# Reading a minibinder interface, swap by swap

A tryptophan sits on one of the target's helices, in a site it shares with tyrosines, a proline and a few charged side chains. What should a binder offer such a surface? The target is an AraC effector-binding domain-containing protein from Actinomycetes, and our binder is a 75-residue helical minibinder.

Target sequence: MSYQVSIEQVQACRTAVVAATTSWAQFPALWGTLLGEVWASVRAAGAASGCRTVMLYHDDVPNVEVGVALREACPLTGRVVPSVLPAGLVATTVHRGPYAALAAAHQAVLDHCSAGGLRPAGPRWEIYGDHRDDPADLETEIYWLLSAPEDRGAVSAAAAMSNRSVT

Starting binder: DDRRDDRRDDRRDRRRLLRRLQRIIKKAKKRQSDDVAKRFESLERRILQNLDDEEEFNQLLQEFFLLLYFVNWEQ

Predicted structure:
């Protein structure tokens, strides 16, 4: 199944997270502890309903933020802090299927950027949709922040670019 | 939604799912570090404690399947 990749301008999305610098070897063992702390803090604030788990990778070290997208600001405890998923121009798609296949969605985004001459800025994130019993029904939003566009006027001024927004 | 009044059947289905997860957890613990195994055990207990809270049950299931993804346990 091919992915439909879109280029979009997004607003910052409020999160509650634990931030960490880690390694790819250590991150899997760390992730569960960090997410558990975030959910405990958000549940204690009475703010858990409607929140979605998110994963933000700032770079390839990786420097990470593990947590949840908040519907509203809430008090947080311990090392859980308010943060944001970045605002800006993104390349984005929705992966429909098991989490084990998420790498293909990321690759599709990167391939789209390469073909279009768009440069990822480094940060990328995942927003996980609600749990589904059939893994084929899982939906995960994938975002890659792009380097600032050099000529945004060309997108608005060009009839072809306006046609994309109309269709 | 008629499905809401059939939620006693949904609780039974959640127990059946938990038994399946327990088998997955048993296999995963054989291949993981002690710290990761403790995370699976914690999730198992929290899922069992929340069979009546659909929203929290589903969040905990998501945490479970994401943990499986992040540990790359199929290596």
């Amino acid at each position: 199944m091919s992915y439909q990749v879109s280029i979009e301008q997004v607003q910052a999305c409020r999160t509650a997270v634990v931030a960490a610098t880690t390694s790819w070897a250590q991150f899997p063992a760390l992730w569960g502890t960090l997410l558990g702390e975030v959910w405990a803090s958000v549940r204690a604030a009475g703010a858990a309903s409607g929140c979605r788990t998110v994963m933000l990778y700032h770079d390839d070290v990786p420097n990470v933020e593990v947590g949840v997208a908040l519907r509203e600001a809430c008090p947080l405890t311990g090392r859980v802090v308010p943060s944001v998923l970045p605002a800006g121009l993104v390349a984005t798609t929705v992966h429909r299927g098991p989490y084990a296949a998420l790498a293909a969605a990321h690759q599709a985004v990167l391939d789209h950027c390469s073909a279009g001459g768009l440069r990822p800025a480094g940060p990328r994130w995942e927003i996980y949709g609600d749990h589904r019993d059939d893994p084929a029904d899982l939906e995960t939003e994938i975002y890659w922040l792009l380097s600032a566009p050099e000529d945004r006027g060309a997108v608005s001024a060009a009839a072809a670019m306006s046609n994309r927004s109309v269709t | 939604d008629d499905r809401r009044d059939d939620r006693r059947d949904d609780r039974r289905d959640r127990r059946r799912l938990l038994r399946r997860l327990q088998r997955i957890i048993k296999k995963a613990k054989k291949r993981q570090s002690d710290d990761v195994a403790k995370r699976f055990e914690s999730l198992e207990r929290r899922i069992l404690q929340n069979l009546d809270d659909e929203e929290e049950f589903n969040q905990l299931l998501q945490e479970f399947f994401l943990l499986l993804y992040f540990v790359n346990w199929e290596q």

Every structure and binding outcome here is a computed prediction, untested by experiment. Each mutant is made from the best design so far, the current lead, and compared with it. Swaps always refer to the binder.

## The aromatic site and its surroundings

Should L66Y, in helix 3, bind worse than the starting design?

Prediction: Yes, far worse. The binder's L66 rests among the target's W31, Y99 and Y128, whereas the tyrosine mutant cannot be placed on the target with confidence. Another ring may sound at home among aromatics, but its bulk and hydroxyl probably fit poorly.

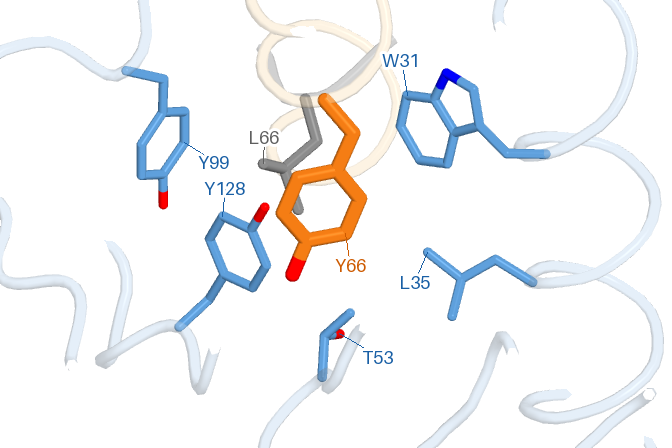
L66Y, with the old side chain in gray, the new one in orange, and target residues including W31, Y99 and Y128 in blue. Throughout, dashed lines are the polar contacts of just the one model drawn; a bond that most other predictions lack is treated as absent in the text.

Does D13R, in helix 1, retain, exceed or fall short of the starting design's binding?

Prediction: It exceeds it. The aspartate has no lasting contact with the target, while the arginine just grazes the target's D133. Replacing a negative charge with a positive one near an acid plausibly helps, even with so light a touch. D13R is carried forward.

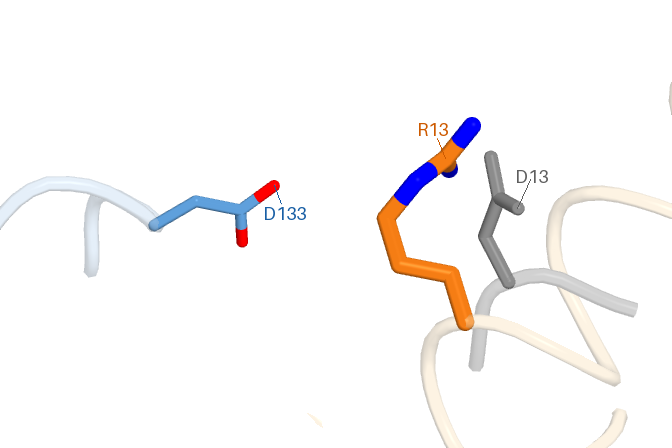
D13R beside the target's D133.

Is L66R a gain, a loss or neutral for binding?

Prediction: A large loss. The leucine's fit against the target's W31, Y99 and Y128 gives way to a complex with no reliable arrangement. Arginine is long and charged, and burying it among these rings is likely to be costly.

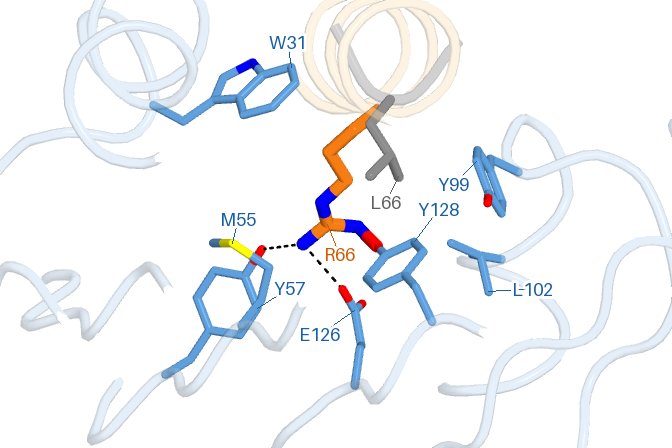
L66R with target residues including W31, Y99, E126 and Y128.

Suppose we need a binder at least as good as the current lead. Does N58S+L66I+F70E, all in helix 3, clear that bar?

Prediction: No, it falls far short. The binder docks differently, with position 58 moving from the target's H131 to its P28. I66 keeps the target's Y99 and Y128 but trades W31 for T53 and H131. Where F70 covers the target's F27, P28, W31 and M55, E70 lies against the like-charged D130 and hydrogen-bonds to the H131 backbone. Exchanging a ring for an acid is a reasonable suspect, though we cannot separate the swaps.

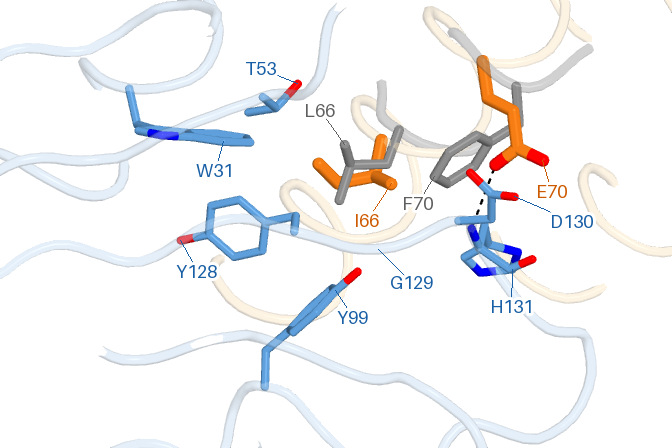
L66I and F70E, with the old binder laid onto the new pose, among target residues including W31, Y99, D130 and H131.

Would you expect V36I, in helix 2, to bind worse than the current lead?

Prediction: No, about the same. Valine touches the target's A29, and the larger isoleucine also reaches P28. The extra contact brings no evident benefit, so V36 stays.

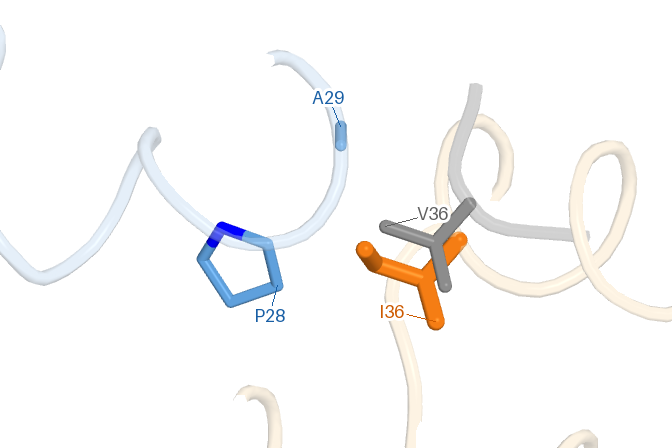
V36I next to the target's P28 and A29.

Does L66Q match, exceed or fall short of the current lead?

Prediction: It falls short by a wide margin. Glutamine still lies against the target's W31, Y99 and Y128. Nearby, the binder's Y69 picks up the target's E126, and the binder's F65 loses the target's H131. Notice that position 66 keeps its neighbors while changing its chemistry: an amide probably pays a price for leaving water that leucine does not.

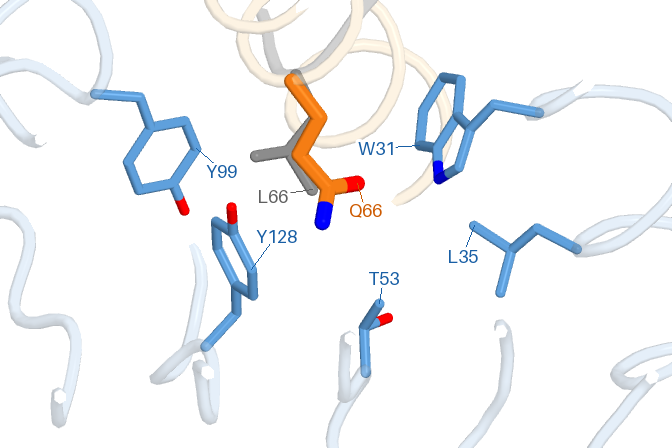
L66Q amid the target's W31, L35, T53, Y99 and Y128.

## Along the target helix that carries W31

How would you label R39V, in helix 2: gain, loss or neutral?

Prediction: A large gain. The binder's arginine touches the target's G32 and hydrogen-bonds to T33. Valine gives up that bond and settles against A29 and G32. Elsewhere, the binder's E56 now leans on the target's R43, and its Y69 on the target's A100. Alanine and glycine leave a shallow surface, which may suit a compact nonpolar side chain better than a long, flexible, charged one. R39V joins D13R in the current lead.

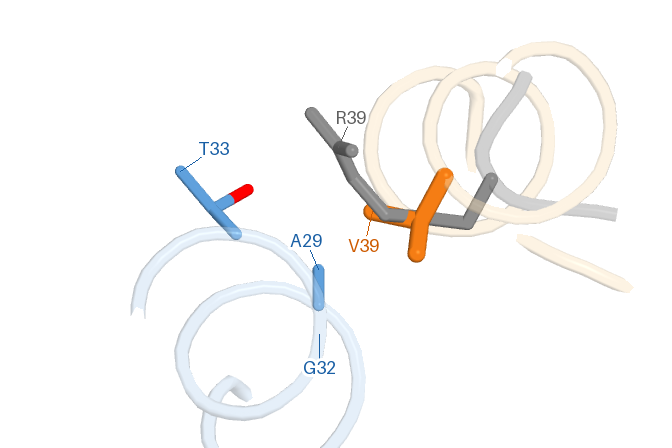
R39V facing the target's A29, G32 and T33.

Is E63Q, in helix 3, at least as good as the current lead?

Prediction: Yes, it matches it. Acid and amide both rest on the target's L35, suggesting that this contact does not need the charge. The binder's Q59 loses its hydrogen bond to the target's R43 at no apparent cost. E63 stays.

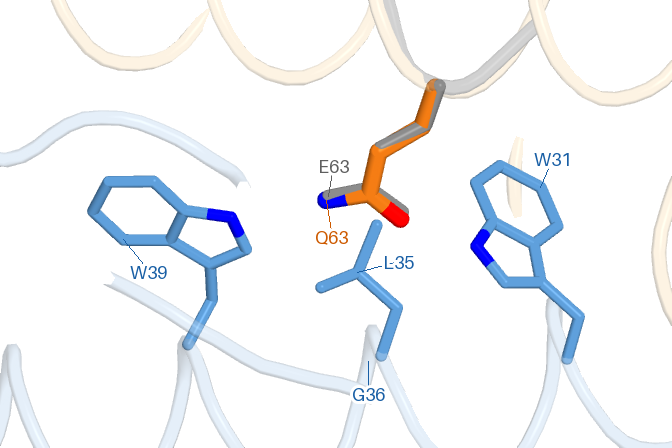
E63Q with the target's W31, L35, G36 and W39.

Should L67E, a turn further along helix 3, bind worse than the current lead?

Prediction: Yes, worse. Leucine spans the target's P28 and W31, but glutamate keeps only W31. The binder's V39, E56 and Y69 also lose their packing against the target's G32, R43 and A100, respectively. A carboxylate seems ill suited to this nonpolar patch and may unsettle the wider fit.

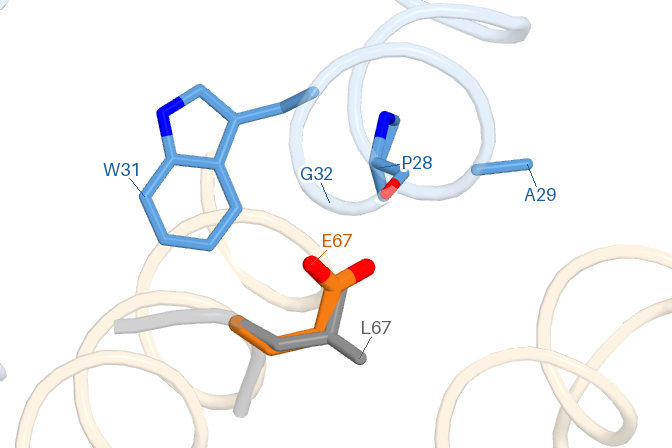
L67E near the target's P28, A29, W31 and G32.

## The hydrophobic face of helix 3 and its edges

Does F65S+L66Y+F70I keep the current lead's binding, improve on it or fall below it?

Prediction: It falls far below. S65 keeps the phenylalanine's contact with the target's Y99 but loses H131, while I70 still meets the target's F27, P28 and W31. Y66 retains the leucine's aromatic neighbors and adds hydrogen bonds to the target's Y57, E126 and Y128. Further out, the binder's R13 gains contact with the target's D133, and its E55 with S49 and G50, while its N58 leaves H131. New hydrogen bonds are thus no guarantee. L66Y fares badly alone and may explain much of this, although the smaller side chains at 65 and 70 could contribute.

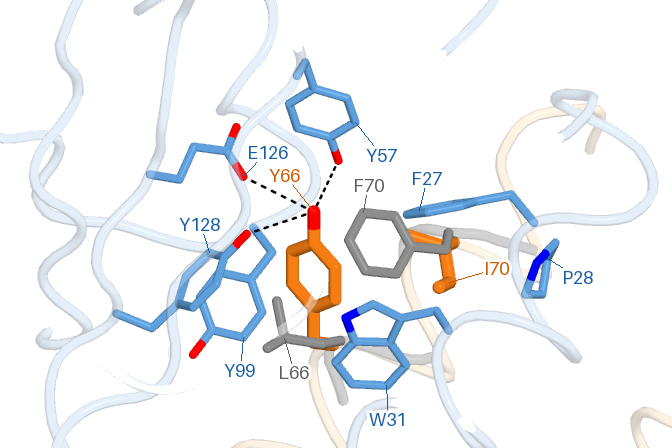
L66Y and F70I with target residues including F27, W31, Y57, E126 and Y128.

Gain, loss or neutral: where does E74A, at the end of helix 3, belong?

Prediction: Neutral. Glutamate has no consistent partner on the target, and alanine touches the target's P28. That small nonpolar contact appears to add little, and the current lead is unchanged.

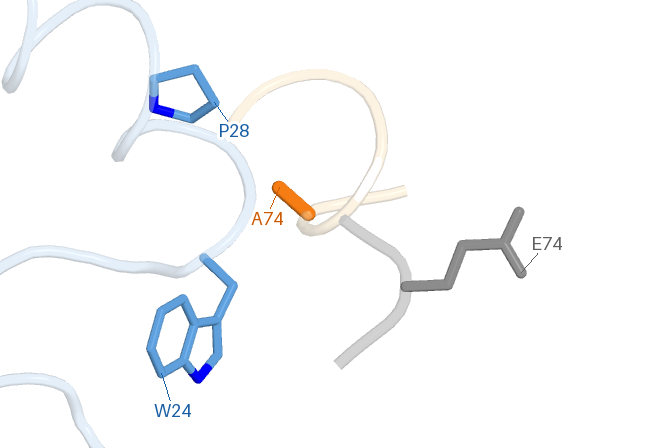
E74A near the target's W24 and P28, with the old binder overlaid on the new pose.

Does D35H, in helix 2, meet the standard set by the current lead?

Prediction: No, it falls short. Either side chain only brushes the target's A29. The binder's R13 gains contact with the target's D133, and its N58 loses the target's H131. These shifts do not clearly explain the result.

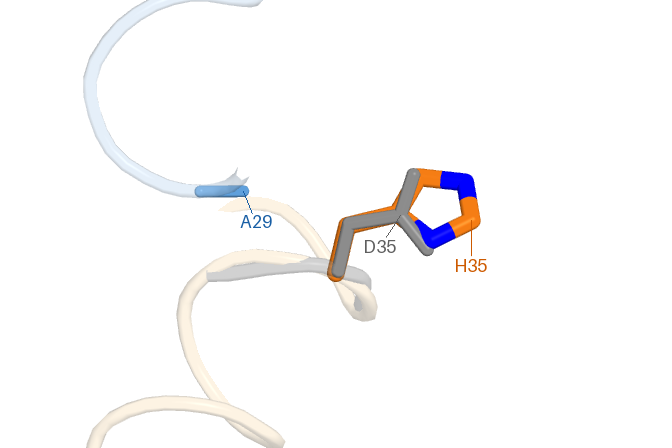
D35H beside the target's A29.

Is L67F likely to bind worse than the current lead?

Prediction: No, about as well. Phenylalanine covers the target's P28 and W31 as leucine does, though the binder's V36, N58 and V71 lose touch with the target's A29, H131 and P28, respectively. Set beside L67E, this suggests that nonpolar character matters more here than exact shape. L67 stays.

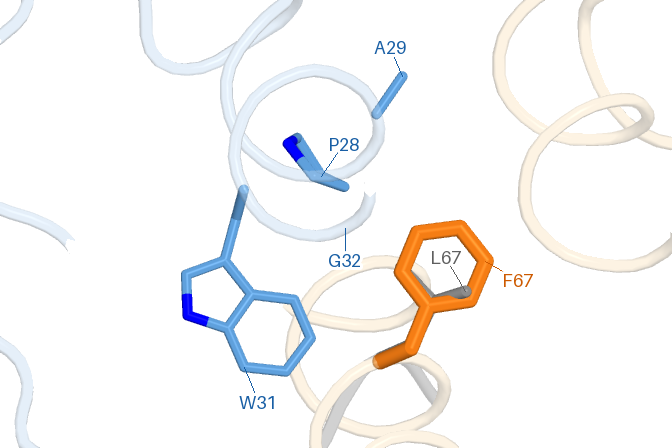
L67F with the target's P28, A29, W31 and G32.

Does V36F+L61M+L66I equal, surpass or trail the current lead?

Prediction: It trails far behind. F36 adds the target's P28 to the valine's contact with A29, M61 stays on the target's H131, and I66 keeps the target's W31, Y99 and Y128. The contacts alone offer no explanation. Isoleucine branches closer to the backbone than leucine and may sit awkwardly, or the ring at 36 may crowd the interface, but neither swap is tested alone.

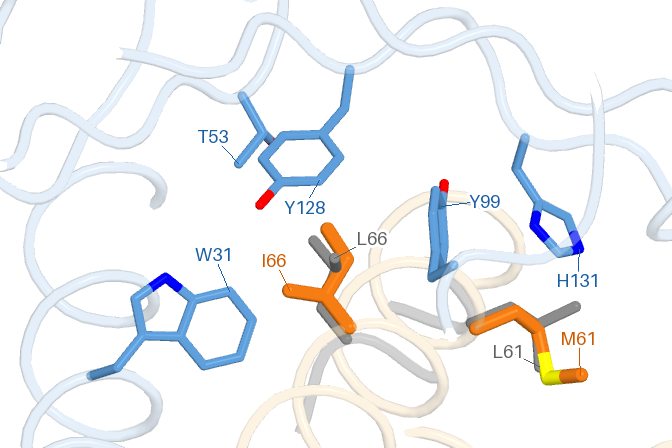
L66I and L61M among the target's W31, T53, Y99, Y128 and H131.

## The polar positions along helix 3

Would you call Q62N+W73R+E74A a gain, a loss or neutral?

Prediction: A gain. The binder's Q62 hydrogen-bonds to the target's T53 and the backbone of G129, whereas the shorter N62 bonds to Y99. At 73, tryptophan lies against the target's W24 and Y57; arginine keeps the W24 contact and hydrogen-bonds to Y57. A74 again touches the target's P28. Meanwhile the binder's E55 gains hydrogen bonds to the target's S49 and the backbone of G50, and its N58 leaves the target's H131.

Tyrosine hydroxyls offer polar partners within an aromatic site, which may be why this combination suits it. Since E74A alone is neutral, the other swaps probably matter, but we cannot divide the credit. All three are carried forward.

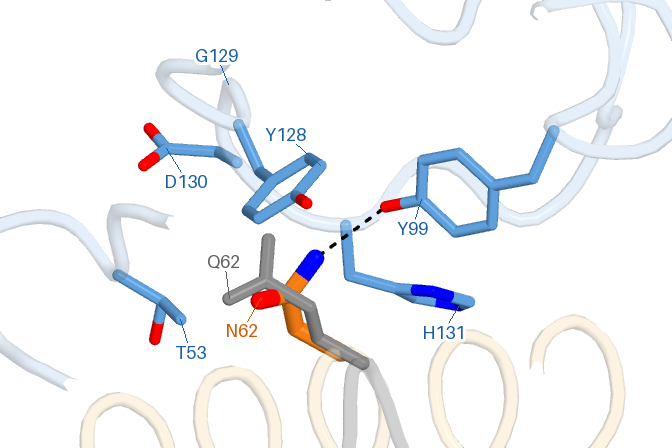
Q62N with target residues including T53, Y99 and G129.

Made in this updated lead, does E63Q bind at least as well as its parent?

Prediction: Yes, it draws level. As before, either side chain rests on the target's L35, and the swap removes the hydrogen bond between the binder's Q59 and the target's R43. It is not adopted.

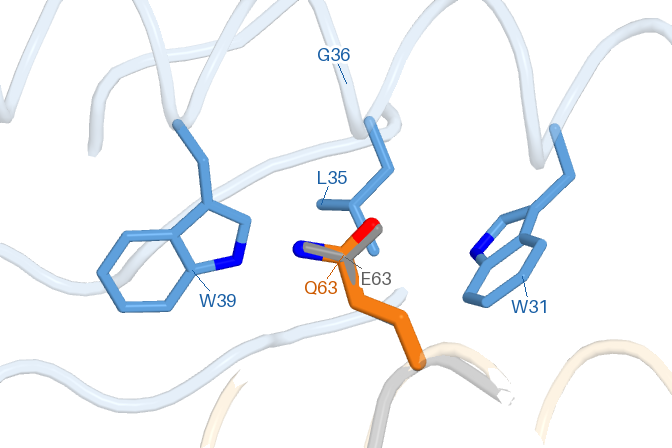
E63Q alongside the target's W31, L35, G36 and W39.

Should Q32N+E63Q+L68V bind worse than the current lead?

Prediction: No, about the same. The binder's position 32, in a loop, and 68, in helix 3, make no sustained target contact before or after. Q63 adds the target's W39 to its L35 contact, and the binder's N62 gains a hydrogen bond to the target's G129 backbone. Against that, the binder's V36 leaves the target's A29, and its Q59 loses the bond to R43. These changes may cancel or may simply be minor, and none of the swaps is kept.

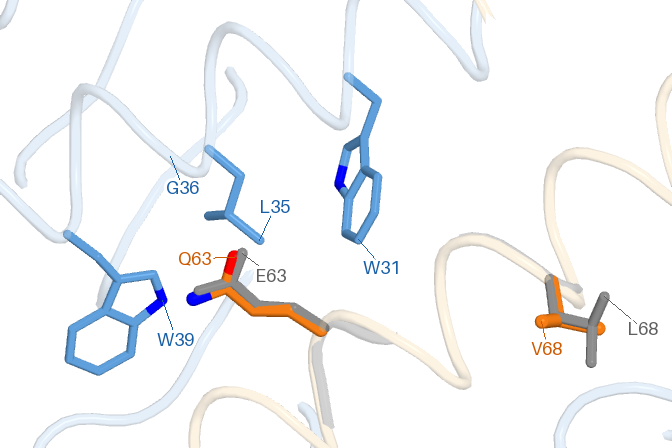
E63Q and L68V with the target's W31, L35, G36 and W39.

## The interface as a whole

The best design overall is D13R+R39V+Q62N+W73R+E74A. It is predicted to bind far better than the start, and its interface is modelled with confidence.

Final binder: DDRRDDRRDDRRRRRRLLRRLQRIIKKAKKRQSDDVAKVFESLERRILQNLDDEEEFNQLLNEFFLLLYFVNRAQ

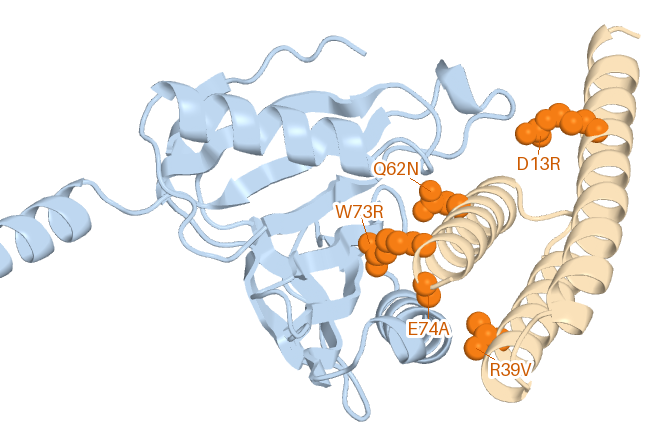
The final complex, with the target in pale blue, the binder in pale orange, and side chains that differ from the start as orange spheres.

So what does this target want? The predictions favor a hydrophobic face on helix 3, centered on leucine at 66 against the target's W31, Y99 and Y128. Around it, the binder's F65 and Y69 meet the target's Y99, and its F70 covers the target's F27, P28 and W31, although none of these binder rings is tested alone. Position 67 favors a nonpolar side chain, with leucine and phenylalanine serving about equally. On helix 2, a compact valine at 39 is strongly preferred to arginine opposite the target's A29 and G32.

Around that core, the predictions favor complementary polar groups. Arginine at 13 forms a salt bridge with the target's D133 in the final model, as the binder's E56 does with the target's R43. N62, R73 and A74 are favored as a set, with the asparagine and arginine bonding to target tyrosines. Position 63 accepts either glutamate or glutamine.

The predictions argue against tyrosine, arginine or glutamine at 66, glutamate at 67 and, for unclear reasons, histidine at 35. Isoleucine at 66 and removal of the rings at 65 or 70 also deserve caution, since they appear only in combinations predicted to bind far worse.